# Side-chain swaps in a minibinder against EIIBCA-Man

Target, EIIBCA-Man: MGTNIFNKEYVFLNVDAKSKVEVLKFISKKAKDLNLAEDESLVYEGLMAREEQFTTNLGESIAIPHTKNDAIENPAVVVLKFNEDVVWNEGEDKVKLAISLLMPGKSKENIHLKLLSSLSRKLINKEFKDSLLKSDNVEEISNLINEALGL

Starting binder: MSEEEEEEEEEERRKRRRMIMRLIQILRQELVDVVYDEDGENARERIEEIMDLIDELIKEMEEEEEEEEQ

Computed backbone of the complex, before any changes:
């Protein structure tokens, strides 16, 4: 059972990224830095492969890049807020906030789907979404994310 | 209600509907992955969870449409 899927150390504010590729590379590097994975290139490849199946840009300035693959050793949720709006894909709304789910490929528990489901239910709530987007406070953001994940 | 307030509410409804559609599409992709990658017991549980959430999101859209038609 994962004991530390999310905490405030996984929240990164004022991230300098200009594109989806730069965002996914940032997430991949942090996954290695946080000891969630040994090979950041494999994390990046997993995140990008998922994006290529269908965009994770939800609109409303939020993207949820995610991957379930063998490169991830420990499940985690990583949150990014950007200094400037990020161009994700051509024709899509720009992104201000990314919530990334990084899940091991060989989990017997369905934690990936539970987290995605819980997060999805909160993100369609306007008040919750607005609170996340307006906050520049790590503690506030952490509390909101914990609420959404059911932890 | 002023015209500006009505336009803002209409815009928010369109944004919320689009976001819900994107979530449904993402969940459908998760369903495809489950069908091809999981064993039977785990696949059944994941499929049921995905279907329940998709049904809930569809219900949210249907309730929004009924309010617009009134």
């Amino acid at each position: 059972m994962g004991t530390n899927i999310f905490n405030k150390e996984y929240v990164f504010l004022n991230v300098d990224a200009k594109s989806k590729v730069e965002v996914l590379k940032f997430i991949s590097k942090k996954a290695k830095d946080l000891n969630l994975a040994e090979d950041e290139s494999l994390v990046y490849e997993g995140l990008m492969a998922r994006e290529e199946q269908f965009t994770t840009n939800l609109g409303e300035s939020i993207a949820i890049p995610h991957t379930k693959n063998d490169a991830i050793e420990n499940p985690a949720v990583v949150v990014l807020k950007f200094n400037e709006d990020v161009v994700w894909n051509e024709g899509e709304d720009k992104v201000k906030l990314a919530i990334s789910l990084l899940m091991p490929g060989k989990s017997k528990e369905n934690i990936h789907l539970k987290l995605l489901s819980s997060l999805s239910r909160k993100l369609i709530n306007k008040e919750f979404k607005d609170s996340l987007l307006k906050s520049d406070n790590v503690e506030e953001i952490s509390n909101l994310i914990n609420e959404a994940l059911g932890l | 209600m002023s015209e500006e307030e009505e336009e803002e509410e209409e815009e928010e409804r369109r944004k919320r509907r689009r976001m819900i559609m994107r979530l449904i599409q993402i969940l459908r992709q998760e369903l495809v992955d489950v069908v091809y990658d999981e064993d039977g017991e785990n696949a059944r549980e994941r499929i049921e969870e995905i279907m329940d959430l998709i049904d809930e999101l569809i219900k949210e859209m249907e309730e929004e449409e009924e309010e617009e038609e009134q």

All structures and all effects on binding described here were computed rather than measured.

## 1. p.Leu53Ala

Leu53, in the binder's second helix, lay against target Ser117. Its swap to alanine appeared inconsequential for predicted binding and was not kept. Ala53 only grazed Ser117, suggesting that the leucine's contact had contributed little.

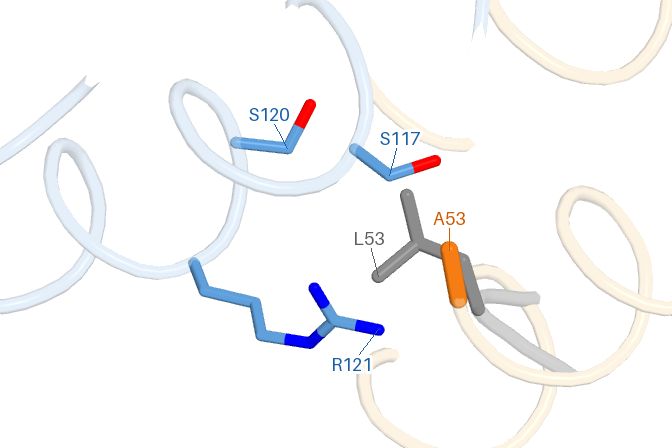
Binder swap p.Leu53Ala beside Ser117, Ser120 and Arg121, with the old side chain gray, the new one orange and target residues blue. The close-ups each come from a single predicted structure, whose polar contacts are dashed; a bond that most other predictions lack is treated as absent in the text.

## 2. p.Lys15Ala/p.Leu27Phe

In the binder's first helix, Lys15 touched target Glu60 and Leu27 touched target Leu116. Together, the swaps strengthened predicted binding, and this candidate became the running best. Ala15 still met Glu60, while Phe27 spread across target Leu113, Leu116, Ser117 and Ser120. The larger ring plausibly covered more of this helical surface, although the paired result alone could not assign credit.

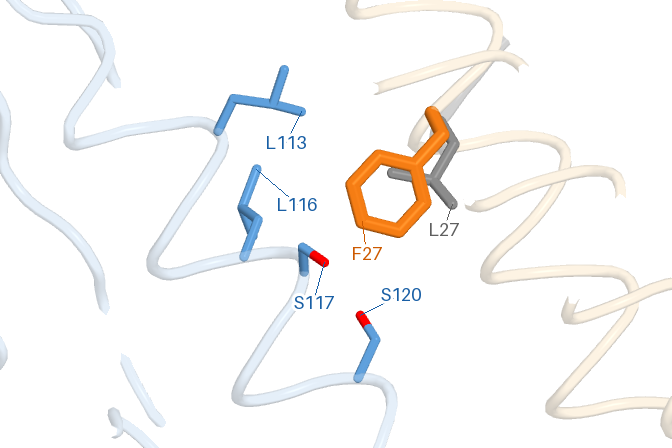
Binder swap p.Leu27Phe with target Leu113, Leu116, Ser117 and Ser120.

## 3. p.Ile26Thr/p.Arg46Ala

Ile26, in the first helix, rested on target Phe54 and Ile64. Arg46, in the second, touched target Asn110 and lay near the similarly charged Lys68. The binder bearing both swaps was predicted to perform like the running best, which stood. Both smaller side chains barely reached the target. Either the lost contacts mattered little, or removing charge repulsion offset them.

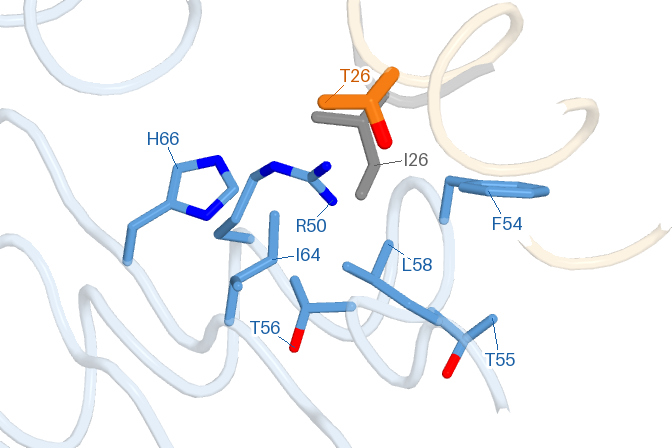
Binder swap p.Ile26Thr with target residues including Arg50, Phe54 and Ile64.

## 4. p.Leu53Phe

Binder Leu53 now contacted target Ser117 and Arg121. On this prediction, phenylalanine would make binding stronger, and the swap was carried forward. Phe53 retained those neighbours and added Ser120, which binder Phe27 ceased to touch. Since alanine had been neutral, the ring probably supplied something leucine lacked: a broad face against the small serines and the long arginine side chain.

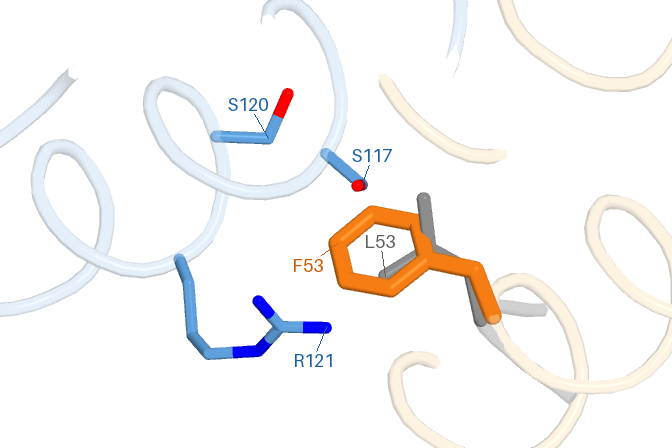
Binder swap p.Leu53Phe with target Ser117, Ser120 and Arg121.

## 5. p.Ile20Ser

Ile20, in the binder's first helix, packed against target Ile124. With serine in its place, predicted binding got worse, and the swap was dropped. Ser20 scarcely reached Ile124, and binder Arg16 lost its hydrogen bond to that residue's backbone. A small polar group was probably poor cover for this hydrophobic spot, and new salt bridges elsewhere did not compensate.

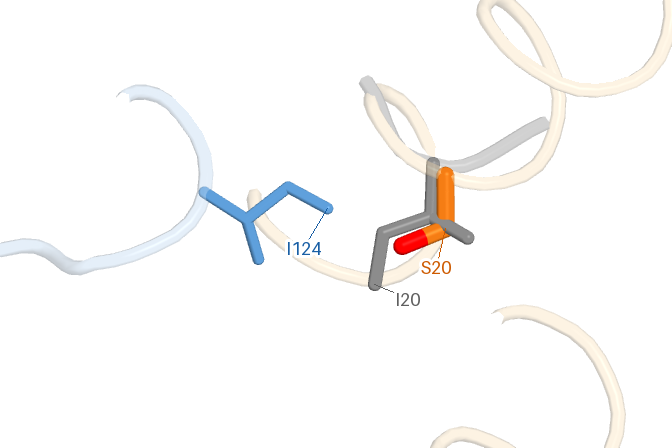
Binder swap p.Ile20Ser with target Ile124.

## 6. p.Glu49Met

Glu49, in the binder's second helix, only brushed target Asn110, Leu113 and Lys114. Methionine appeared beneficial to predicted binding and joined the running best. Met49 packed against these same residues, with no other contact changes. Its flexible, nonpolar chain likely suited Leu113 and the hydrocarbon stem of Lys114 better than a carboxylate had.

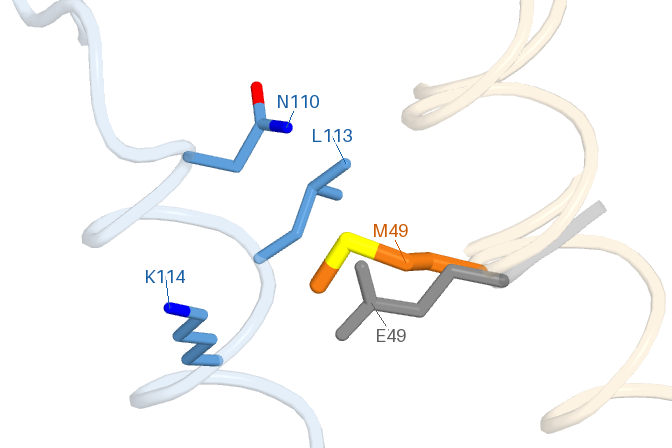
Binder swap p.Glu49Met with target Asn110, Leu113 and Lys114.

## 7. p.Asn42Asp

Asn42, in the loop between the binder's helices, made glancing contact with target Asn110. Aspartate left predicted binding unchanged and was not adopted. Asp42 remained just as peripheral, so the added charge apparently found no useful partner.

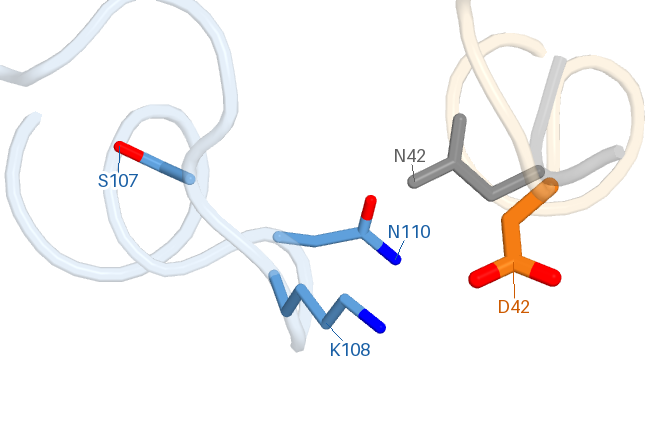
Binder swap p.Asn42Asp with target Ser107, Lys108 and Asn110.

## 8. p.Gln29Leu

Gln29, in the binder's first helix, lay against target Arg50 and Gln53 and hydrogen-bonded to the latter. The candidate bearing leucine matched the running best in the prediction and did not replace it. Leu29 packed on target Gln53 and Phe54, perhaps trading the hydrogen bond for nonpolar contact of similar value.

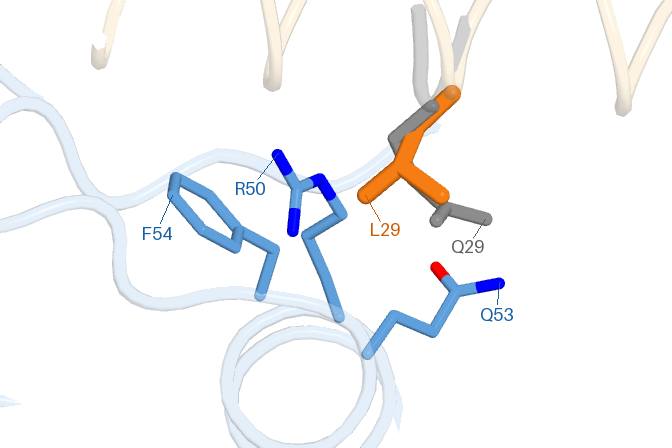
Binder swap p.Gln29Leu with target Arg50, Gln53 and Phe54.

## 9. p.Glu12Lys/p.Phe27Val

In the first helix, Glu12 touched target Lys126, while Phe27 rested on target Leu116 and Ser117. On this prediction, the two swaps would make binding much weaker, and they were discarded. Lys12 placed a positive charge beside Lys126, and Val27 hardly reached Leu116. Repulsion and lost packing were both plausible causes, and neither swap was tested alone.

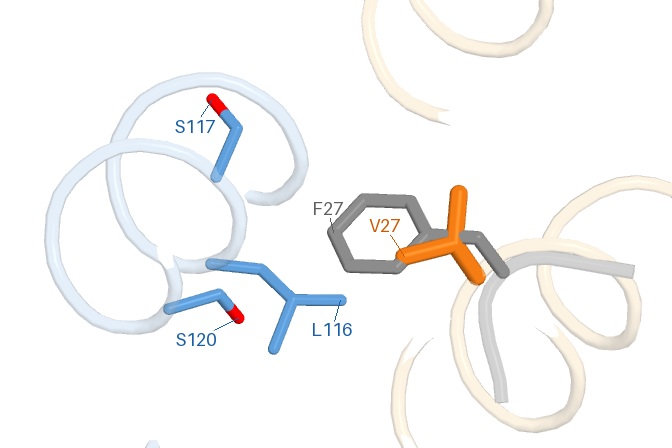
Binder swap p.Phe27Val with target Leu116, Ser117 and Ser120.

## 10. p.Ile50Met

Ile50, in the binder's second helix, packed against target Leu113. With methionine there, predicted binding got far worse, so isoleucine stayed. Met50 still touched Leu113, and salt bridges even formed elsewhere, so the contacts did not explain the loss. The branched shape of isoleucine may have mattered to the local fit.

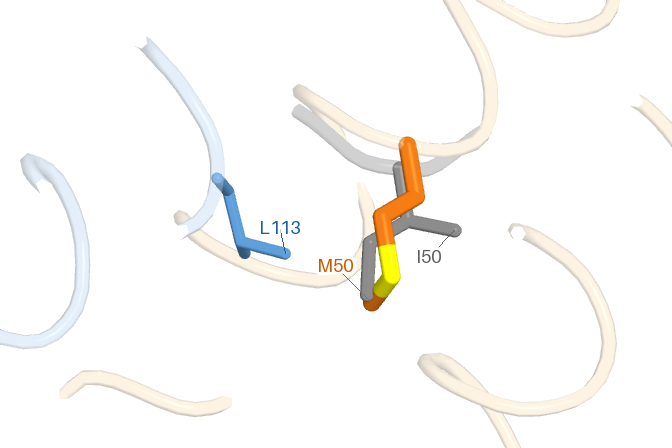
Binder swap p.Ile50Met with target Leu113.

## 11. p.Ala15Lys

Binder Ala15 sat against target Glu60. Restoring the original lysine appeared inconsequential for predicted binding, and alanine was retained. Lys15 touched Glu60 without forming a salt bridge. This indifference suggested that the gain in candidate 2 had come mainly from Phe27.

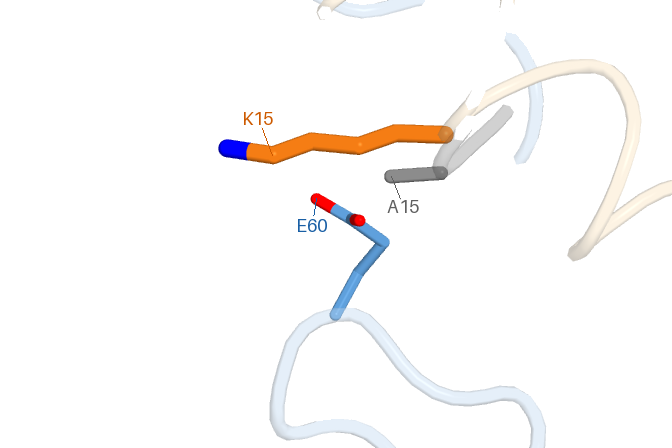
Binder swap p.Ala15Lys with target Glu60.

## 12. p.Arg18Phe

Arg18, in the binder's first helix, had no persistent target contact in the running best. Phenylalanine left predicted binding where it was and was not kept. Phe18 did reach Leu58 and Gly59 in a target loop, but that contact may have been too peripheral to help.

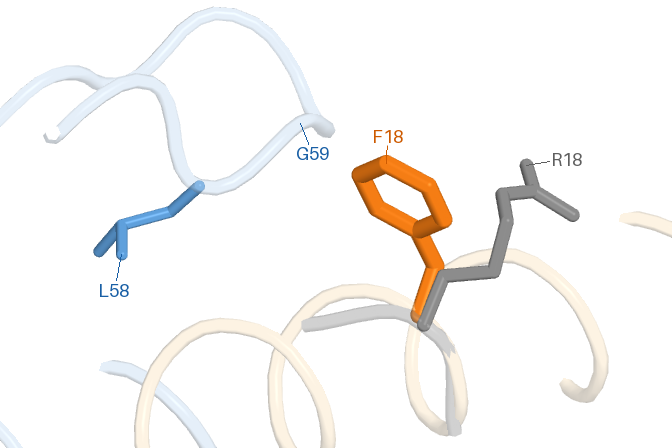
Binder swap p.Arg18Phe with target Leu58 and Gly59.

## 13. p.Ala15Lys/p.Arg28Ile

In the first helix, Ala15 touched target Glu60, whereas Arg28 made no lasting contact with the target. The binder bearing both swaps was predicted to perform like the running best, which remained in place. Lys15 again met Glu60, and Ile28 stayed off the interface, where its nonpolar surface presumably had nothing to offer.

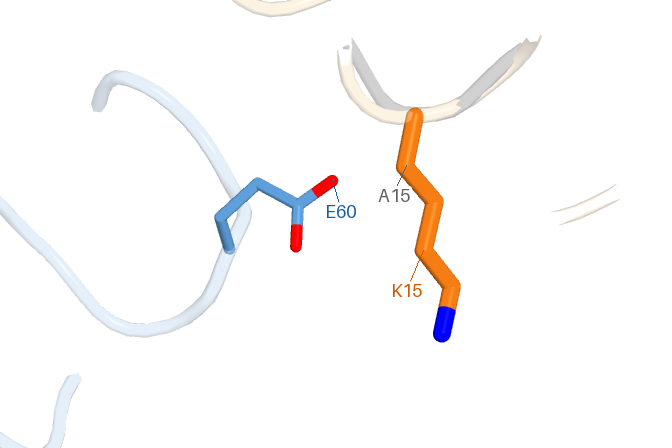
Binder swap p.Ala15Lys with target Glu60.

## 14. p.Arg46Ala

Binder Arg46 now touched target Asn110 and Leu113, still close to the positive Lys68. On this prediction, alanine alone would make binding no different, and it was not taken forward. Ala46 gave up most of that packing, while binder Glu38 gained a salt bridge to Lys68. As in candidate 3, relief of repulsion may have balanced lost contact.

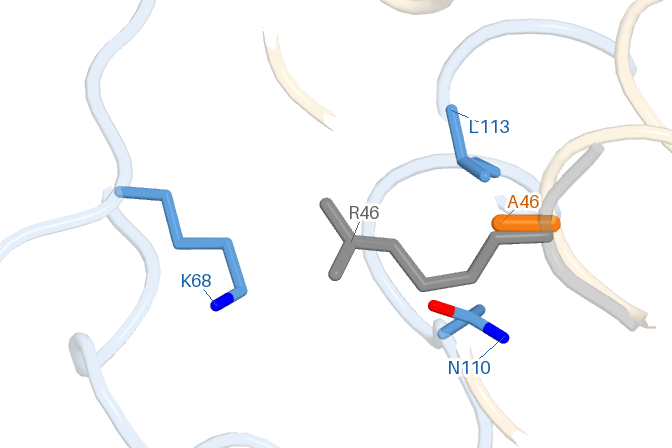
Binder swap p.Arg46Ala with target Lys68, Asn110 and Leu113.

## 15. p.Ile26Asp

Binder Ile26 lay against target Phe54, Thr56 and Ile64. With aspartate there, predicted binding stayed level, and the running best was unchanged. Asp26 instead formed a salt bridge with target Arg50 and a hydrogen bond with His66. These may have replaced the nonpolar packing, although threonine's tolerance in candidate 3 suggested that the position was simply permissive.

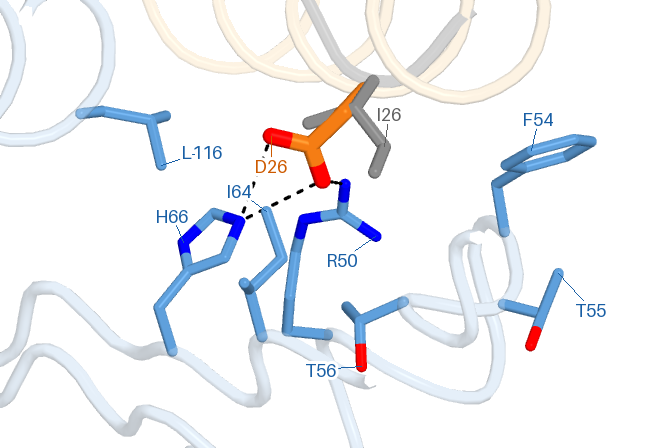
Binder swap p.Ile26Asp with target residues including Arg50, Phe54, Ile64 and His66.

## 16. p.Gln25Met

Gln25, in the binder's first helix, rested on target Phe54. Methionine appeared to have no effect on predicted binding and was not retained. Met25 made the same contact, suggesting that either chain covered the ring about equally well.

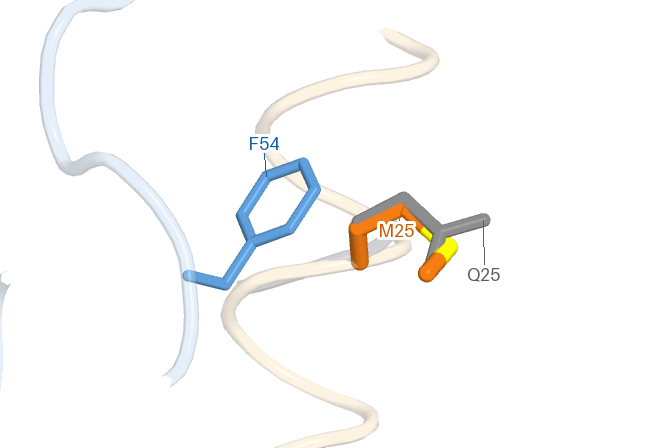
Binder swap p.Gln25Met with target Phe54.

## The resulting design

The best design was candidate 6, carrying p.Lys15Ala/p.Leu27Phe/p.Glu49Met/p.Leu53Phe. Its predicted binding was far better than that of the starting binder, and its interface was modelled with confidence.

Final binder: MSEEEEEEEEEERRARRRMIMRLIQIFRQELVDVVYDEDGENARERIEMIMDFIDELIKEMEEEEEEEEQ

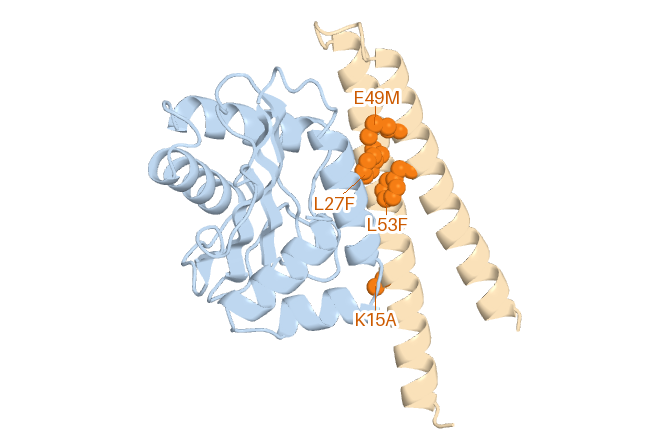
The final complex, with the target pale blue, the binder pale orange and side chains that differ from the start shown as orange spheres.

## What the predictions favored

The predictions favored large, nonpolar side chains against the target helix running from Leu113 to Arg121. These were binder Phe27 over Leu116 and Ser117, Met49 over Leu113 and Lys114, and Phe53 over Ser117, Ser120 and Arg121. They also favored keeping isoleucine at binder positions 20 and 50, against target Ile124 and Leu113 respectively.

Binder Arg16, Met19, Arg22, Leu23 and Glu30 supplied further packing or hydrogen bonds, but their importance went untested. Positions 15, 18, 25, 26, 28, 29, 42 and 46 accepted the swaps tried without predicted gain, so a new contact did not in itself make a better design.

The predictions argued against serine at binder position 20, against methionine at 50, and against combining valine at 27 with a lysine at 12 facing target Lys126.